Scientist: The target is an eCIS core domain-containing protein from Chloroflexota: MAARGLSDAPRDPENPINPMGETREVTMRIPYRGPIPESTRALLRELADPWLSEIDWERACLHVGTPLARLILRLMPDPIPGVDPAAVTLGRHIFMDPAYWPPDRLPGFLLLVHELVHTRQWREKGIVGFLLAYLKDYWTHPQRYGGVRLEHEAVQIAARVEERWHAMGFPV

The starting design is a 64-residue minibinder: MDYEAILRKNFGDELSPETIQEIVRELEELPKDDEPITLFVAYRIAYPDDPPEGLRQFFEALAQ

Computed backbone of the complex, before any changes:
Amino acid sequence: MAARGLSDAPRDPENPINPMGETREVTMRIPYRGPIPESTRALLRELADPWLSEIDWERACLHVGTPLARLILRLMPDPIPGVDPAAVTLGRHIFMDPAYWPPDRLPGFLLLVHELVHTRQWREKGIVGFLLAYLKDYWTHPQRYGGVRLEHEAVQIAARVEERWHAMGFPV
Amino acid sequence: MDYEAILRKNFGDELSPETIQEIVRELEELPKDDEPITLFVAYRIAYPDDPPEGLRQFFEALAQ
Repeated sequence: MAARGLSDAPRDPENPINPMGETREVTMRIPYRGPIPESTRALLRELADPWLSEIDWERACLHVGTPLARLILRLMPDPIPGVDPAAVTLGRHIFMDPAYWPPDRLPGFLLLVHELVHTRQWREKGIVGFLLAYLKDYWTHPQRYGGVRLEHEAVQIAARVEERWHAMGFPV
Repeated sequence: MDYEAILRKNFGDELSPETIQEIVRELEELPKDDEPITLFVAYRIAYPDDPPEGLRQFFEALAQ
């Protein structure tokens, strides 16, 4: 757990996923691209039900610290001008700032719960429907701020999950 | 779509050729089922300065 385990861990695209006996180091590597890790899925089952369920995360794909993820986080419109987003969700793909890795800790877990609400919104509205809803808020909101109602739902569910995290005594 | 040419044009002054190649690989590995997502990302990379109105027009055209 020394500083050597930080975000600069080497990428190894030739290494088959899941070398035996090294699974914890594989799940902690940055950059990360893949499904939500199993330890995190176990936390979701325990803490996010009934606000989220398996269908909301089973096909999610995380992109953390990859070159594409870094570019997307720069290029997506911010709800708050001048503040880069911590994550962006496009359909089932979640692009996360590596500062929030790993998602088994409270800040990364709550960010992930927040973004999973967006994966549900993308799924339920479809790609075009989601984008039109986002732009409708932009055009009708006095500050030209898109996605206000979509963001409110994600904030509320993450707040419920945070309350349960503390109630069950998980470390902060 | 020629992602490498687009990325070189718009980001070649700040992204190395190696980084651009990695981004191209990531884009090509996105599942085909996610084509509307891939098109949206391609649009943002191709026109990084477009305002939200350009995004609306783009996605209204896709909806037709």

How does it sit?

Colleague: Binder Phe11, Ile23, Leu27, Val41 and Ile45 cover a hydrophobic target helix running from Pro67 to Leu75. Binder Ile37 and Phe40 lie around target Leu90, while Glu14, Glu29 and Asp34 pair with target arginines. All structures and binding effects here are predictions, not measurements.

Scientist: Does p.Ile45Ala, in the binder's third helix, bring stronger binding?

Colleague: No, predicted binding weakens. Ile45 rests against target Leu71, whereas alanine keeps no steady contact, and binder Val41 loses target Ile72. New contacts elsewhere apparently fail to compensate.

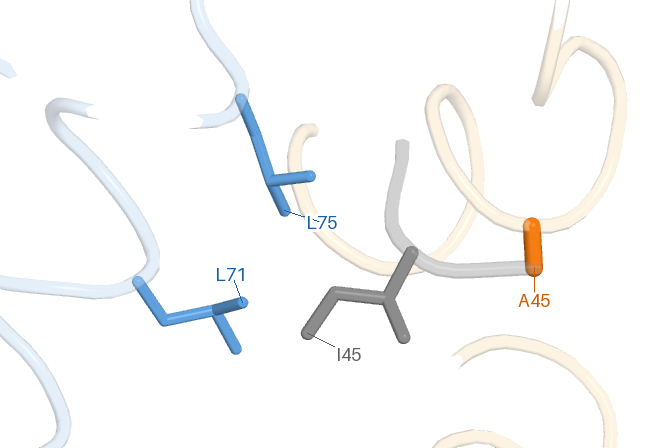
The p.Ile45Ala site, with the old side chain gray, the new one orange, and target Leu71 and Leu75 blue. In every panel, a dashed line is a polar contact in that particular model; the discussion ignores those that don't recur across predictions.

Scientist: Is the variant with p.Glu29Ala and p.Tyr43Lys a poorer binder?

Colleague: No, it is predicted to be equivalent, so we keep the starting design. Alanine gives up Glu29's salt bridge and backbone hydrogen bond to target Arg33, suggesting these are dispensable. Neither side chain at binder position 43 steadily touches the target.

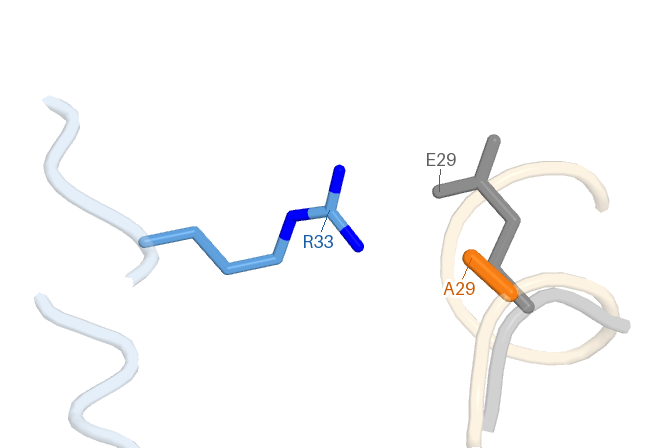
The p.Glu29Ala site with target Arg33.

Scientist: Does p.Pro48Leu, in a binder loop, compromise binding?

Colleague: Yes, in the prediction it does. Both residues only graze target Leu75, so local contacts explain little. The binder shifts, perhaps because proline's rigid ring helps shape the loop.

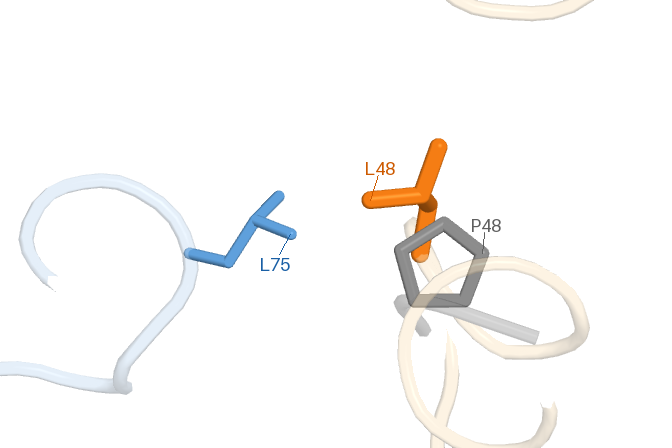
The p.Pro48Leu site with target Leu75.

Scientist: Is the variant with p.Ile23Val and p.Phe59Met a stronger binder?

Colleague: No, it is predicted to be far weaker. In the second helix, Val23 keeps target Pro67 and Leu68 and adds Leu71. In the fourth, Met59 still meets target Leu131. A smaller branched residue, or a flexible chain replacing a ring, may fit less snugly, but the effects cannot be separated.

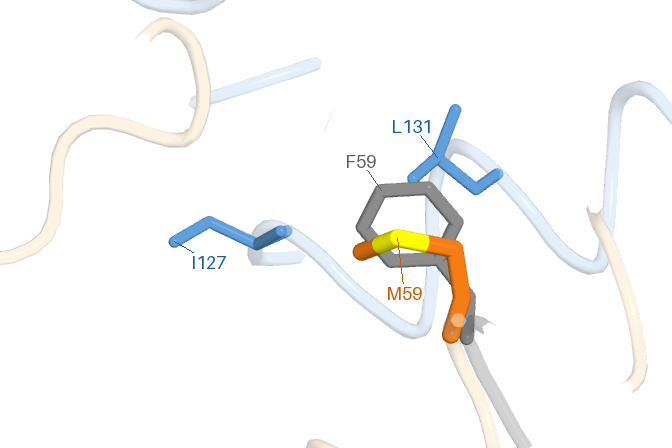
The p.Phe59Met site with target Ile127 and Leu131.

Scientist: Does p.Ala63Thr, near the binder's end, strengthen binding?

Colleague: No, modelled binding matches the working design, which stays unchanged. Threonine loses alanine's contact with target Val128, so that contact probably matters little.

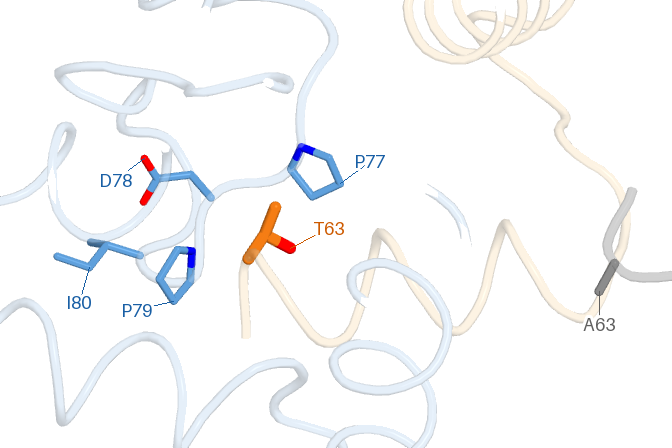
The p.Ala63Thr site with target Pro77, Asp78, Pro79 and Ile80, the old binder overlaid on the new pose.

Scientist: Is the p.Phe11Tyr variant a poorer binder?

Colleague: Yes, poorer by prediction. Phe11, in the first helix, lies against target Leu71 and Leu75; tyrosine retains only Leu75. The binder moves, and its Pro36 loses target Ile127. The added hydroxyl may be unwelcome among leucines.

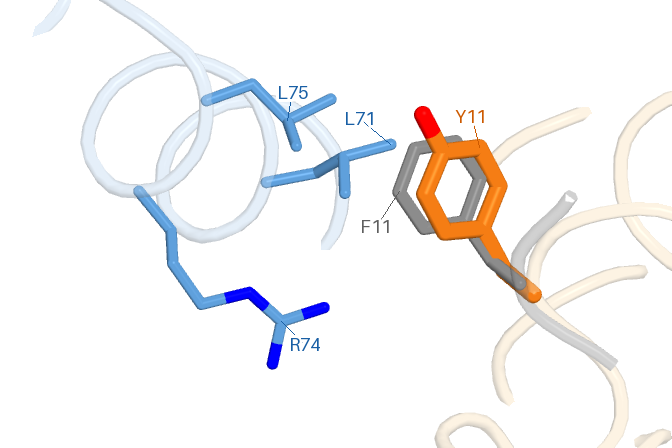
The p.Phe11Tyr site with target Leu71, Arg74 and Leu75.

Scientist: Does p.Ile23Leu compromise binding?

Colleague: Yes, computed binding suffers. Like valine, leucine keeps target Pro67 and Leu68 and adds Leu71. Touching more residues need not mean fitting better, and isoleucine's particular shape seems to suit this spot.

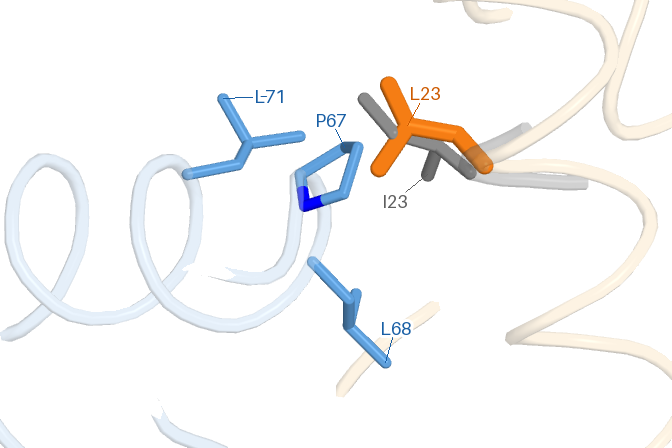
The p.Ile23Leu site with target Pro67, Leu68 and Leu71.

Scientist: Is the variant with p.Glu29Ala and p.Arg44Pro stronger?

Colleague: No, it's a weaker binder in the model. Arg44 hydrogen-bonds to target Leu75's backbone and leans on Met76. Proline instead meets target Leu131, in a different binding arrangement, while Ala29 only brushes target Arg33. Proline is the likelier cause, since it cannot donate that bond and may distort the third helix, but it is not tested alone.

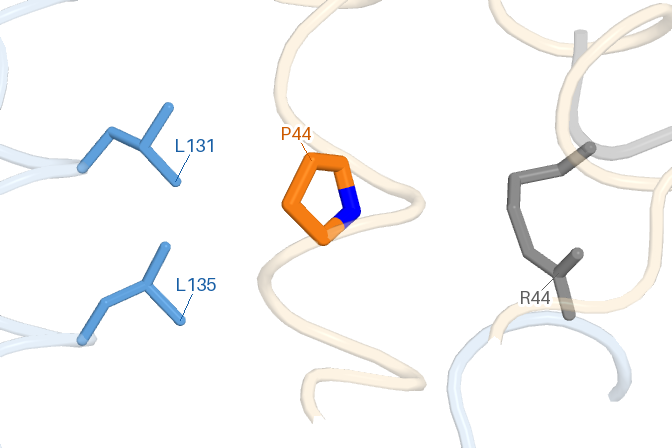
The p.Arg44Pro site with target Leu131 and Leu135, the old binder overlaid on the new pose.

Scientist: Do p.Pro31Glu and p.Tyr43Lys bring stronger binding?

Colleague: Yes, stronger binding is predicted, and both enter the working design. Pro31 only skims target Arg92 and His93, and neither new residue makes steady contact. However, the binder shifts: its Leu30 now meets target His93, and its Asp33 takes over from Asp34 in bonding to target Arg92 and His93. Removing proline may let the second helix settle differently, though neither mutation is isolated.

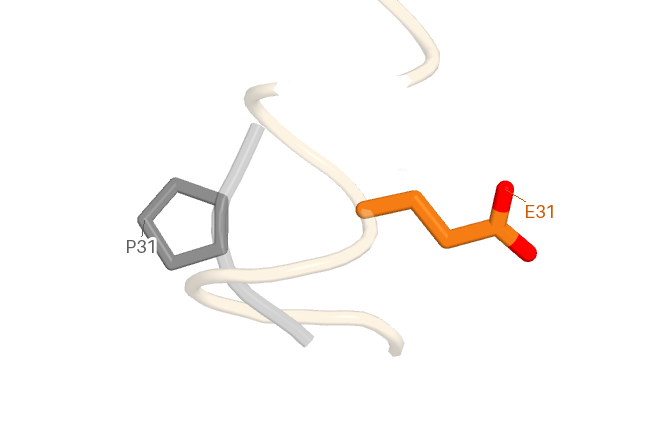
The p.Pro31Glu site, the old binder overlaid on the new pose, with no target residue near enough to draw.

Scientist: Is the p.Leu30Ala variant poorer than this new working design?

Colleague: Yes, it is predicted to be far poorer. Leucine sits against target His93, which alanine scarcely reaches, and the pose changes. Leucine's bulk probably braces the binder against that target strand.

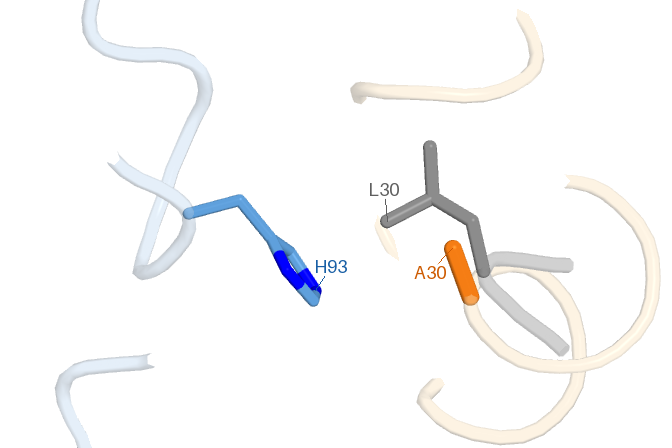
The p.Leu30Ala site with target His93.

Scientist: Does p.Asp33Asn compromise binding?

Colleague: Yes, it is expected to. Aspartate forms a salt bridge with target Arg92 and a hydrogen bond with His93. Asparagine loses both despite its similar size, which points to the negative charge as important.

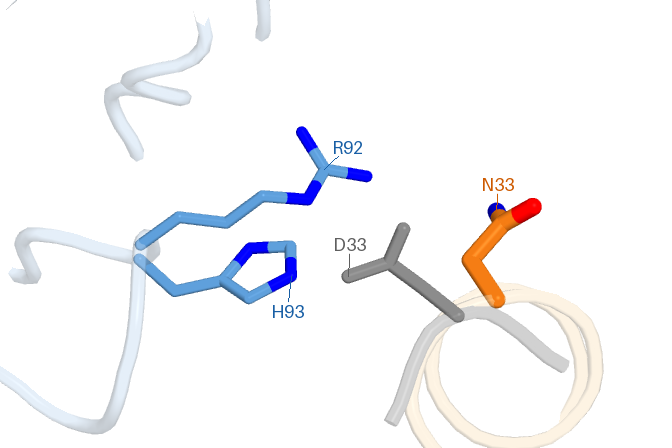
The p.Asp33Asn site with target Arg92 and His93.

Scientist: Is the variant with p.Glu26Tyr and p.Gln64Asn stronger?

Colleague: No, it is modelled as weaker. Glu26 hydrogen-bonds to target Thr66 and the Leu68 backbone; tyrosine touches both residues and target Arg33 without those bonds. The binder's last residue makes only glancing contact either way. The lost bonds are the likelier explanation, though the mutations come together.

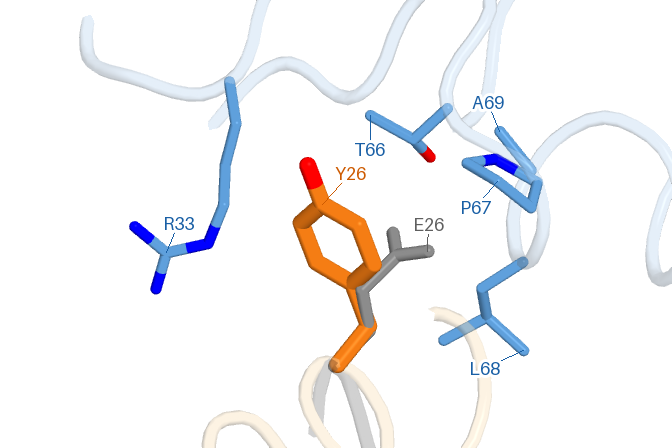
The p.Glu26Tyr site with target Arg33, Thr66, Pro67, Leu68 and Ala69.

Scientist: Does p.Phe58Asp, in the fourth helix, strengthen binding?

Colleague: No, predicted binding is about level, and Phe58 stays. Aspartate loses the ring's contacts with target Trp122, Phe130 and Tyr134. The binder repositions, bringing its Phe40 onto target Leu90 and its Ala63 onto target Val128, which may compensate.

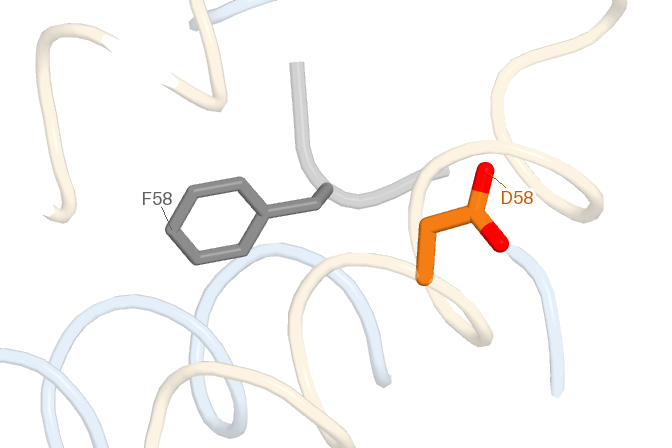
The p.Phe58Asp site, the old binder overlaid on the new pose, with no target residue near enough to draw.

Scientist: Is the variant with p.Leu30Phe and p.Gln57Tyr a poorer binder?

Colleague: Yes, poorer in the prediction. Phe30 adds target Leu90 and Phe95 to the His93 contact, but Tyr57 loses glutamine's contact with target Tyr138, and binder Phe11 loses target Arg74. The ring at position 30 may be too bulky, though either mutation could be responsible.

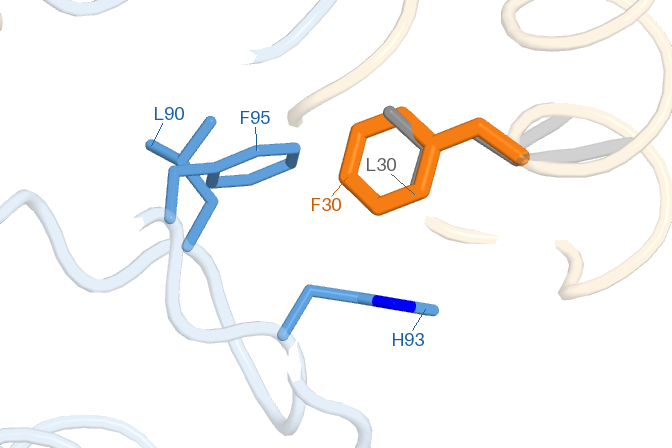
The p.Leu30Phe site with target Leu90, His93 and Phe95.

Scientist: Do p.Pro36Lys and p.Lys43Leu compromise binding?

Colleague: No, computed binding matches the working design, and neither is kept. Lys36 rests on target Ile127, which proline now only grazes, while binder Phe11 loses target Arg74, perhaps an even trade. Binder position 43 still has no steady partner.

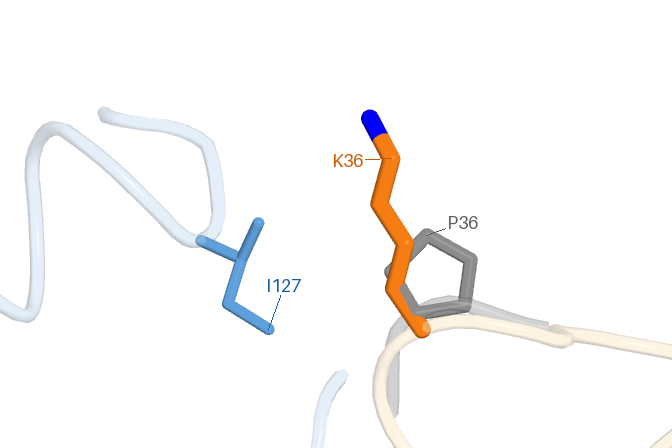
The p.Pro36Lys site with target Ile127.

Scientist: Is the variant adding only p.Glu29Ala a stronger binder?

Colleague: Yes, it is predicted to be stronger, and the mutation is kept. In the working design Glu29 no longer holds target Arg33, and alanine has no steady contact either. The binder shifts so that its Ile37, Phe40 and Phe58 gain target Gly91, Leu90 and Ile127 respectively, while its Phe11 loses target Arg74. Alanine may stabilize the second helix. In the earlier variants it costs a salt bridge and has companion mutations, which could mask a benefit.

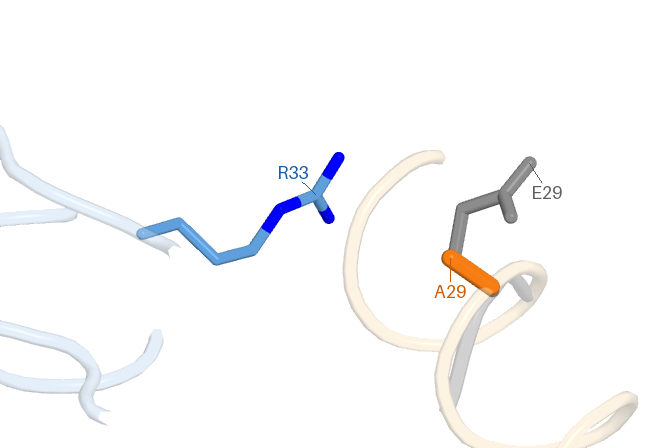
The p.Glu29Ala site with target Arg33.

Scientist: Which design is best overall?

Colleague: The one carrying p.Glu29Ala, p.Pro31Glu and p.Tyr43Lys, predicted to bind far better than the start, with a confidently modelled interface: MDYEAILRKNFGDELSPETIQEIVRELEALEKDDEPITLFVAKRIAYPDDPPEGLRQFFEALAQ

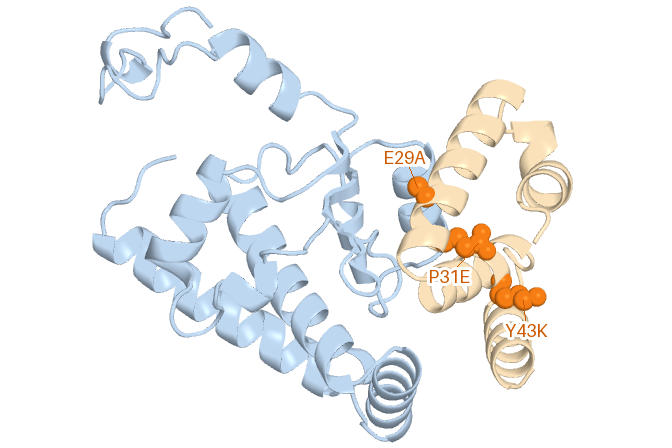
The final complex, with the target pale blue, the binder pale orange and the mutated side chains as orange spheres.

Scientist: What does this target want from a binder?

Colleague: The predictions favor closely fitting hydrophobic side chains along the target's Pro67 to Leu75 helix, particularly binder Phe11, Ile23 and Ile45. Binder Ile37, Phe40 and Phe59 cover the patch around target Leu90, Ile127 and Leu131, and a medium-sized Leu30 suits target His93. They also favor specific polar partners: binder Glu26 for target Thr66 and the Leu68 backbone, negatively charged Asp33 for target Arg92 and His93, and Arg44 for the target's Leu75 backbone.

They disfavor trimming binder Leu30 or Ile45, reshaping Ile23, adding a hydroxyl to Phe11, neutralizing Asp33, swapping loop Pro48 for leucine and, probably, placing proline at position 44. The predicted gains come from residues without steady target contact, which appear to help by changing how the binder sits.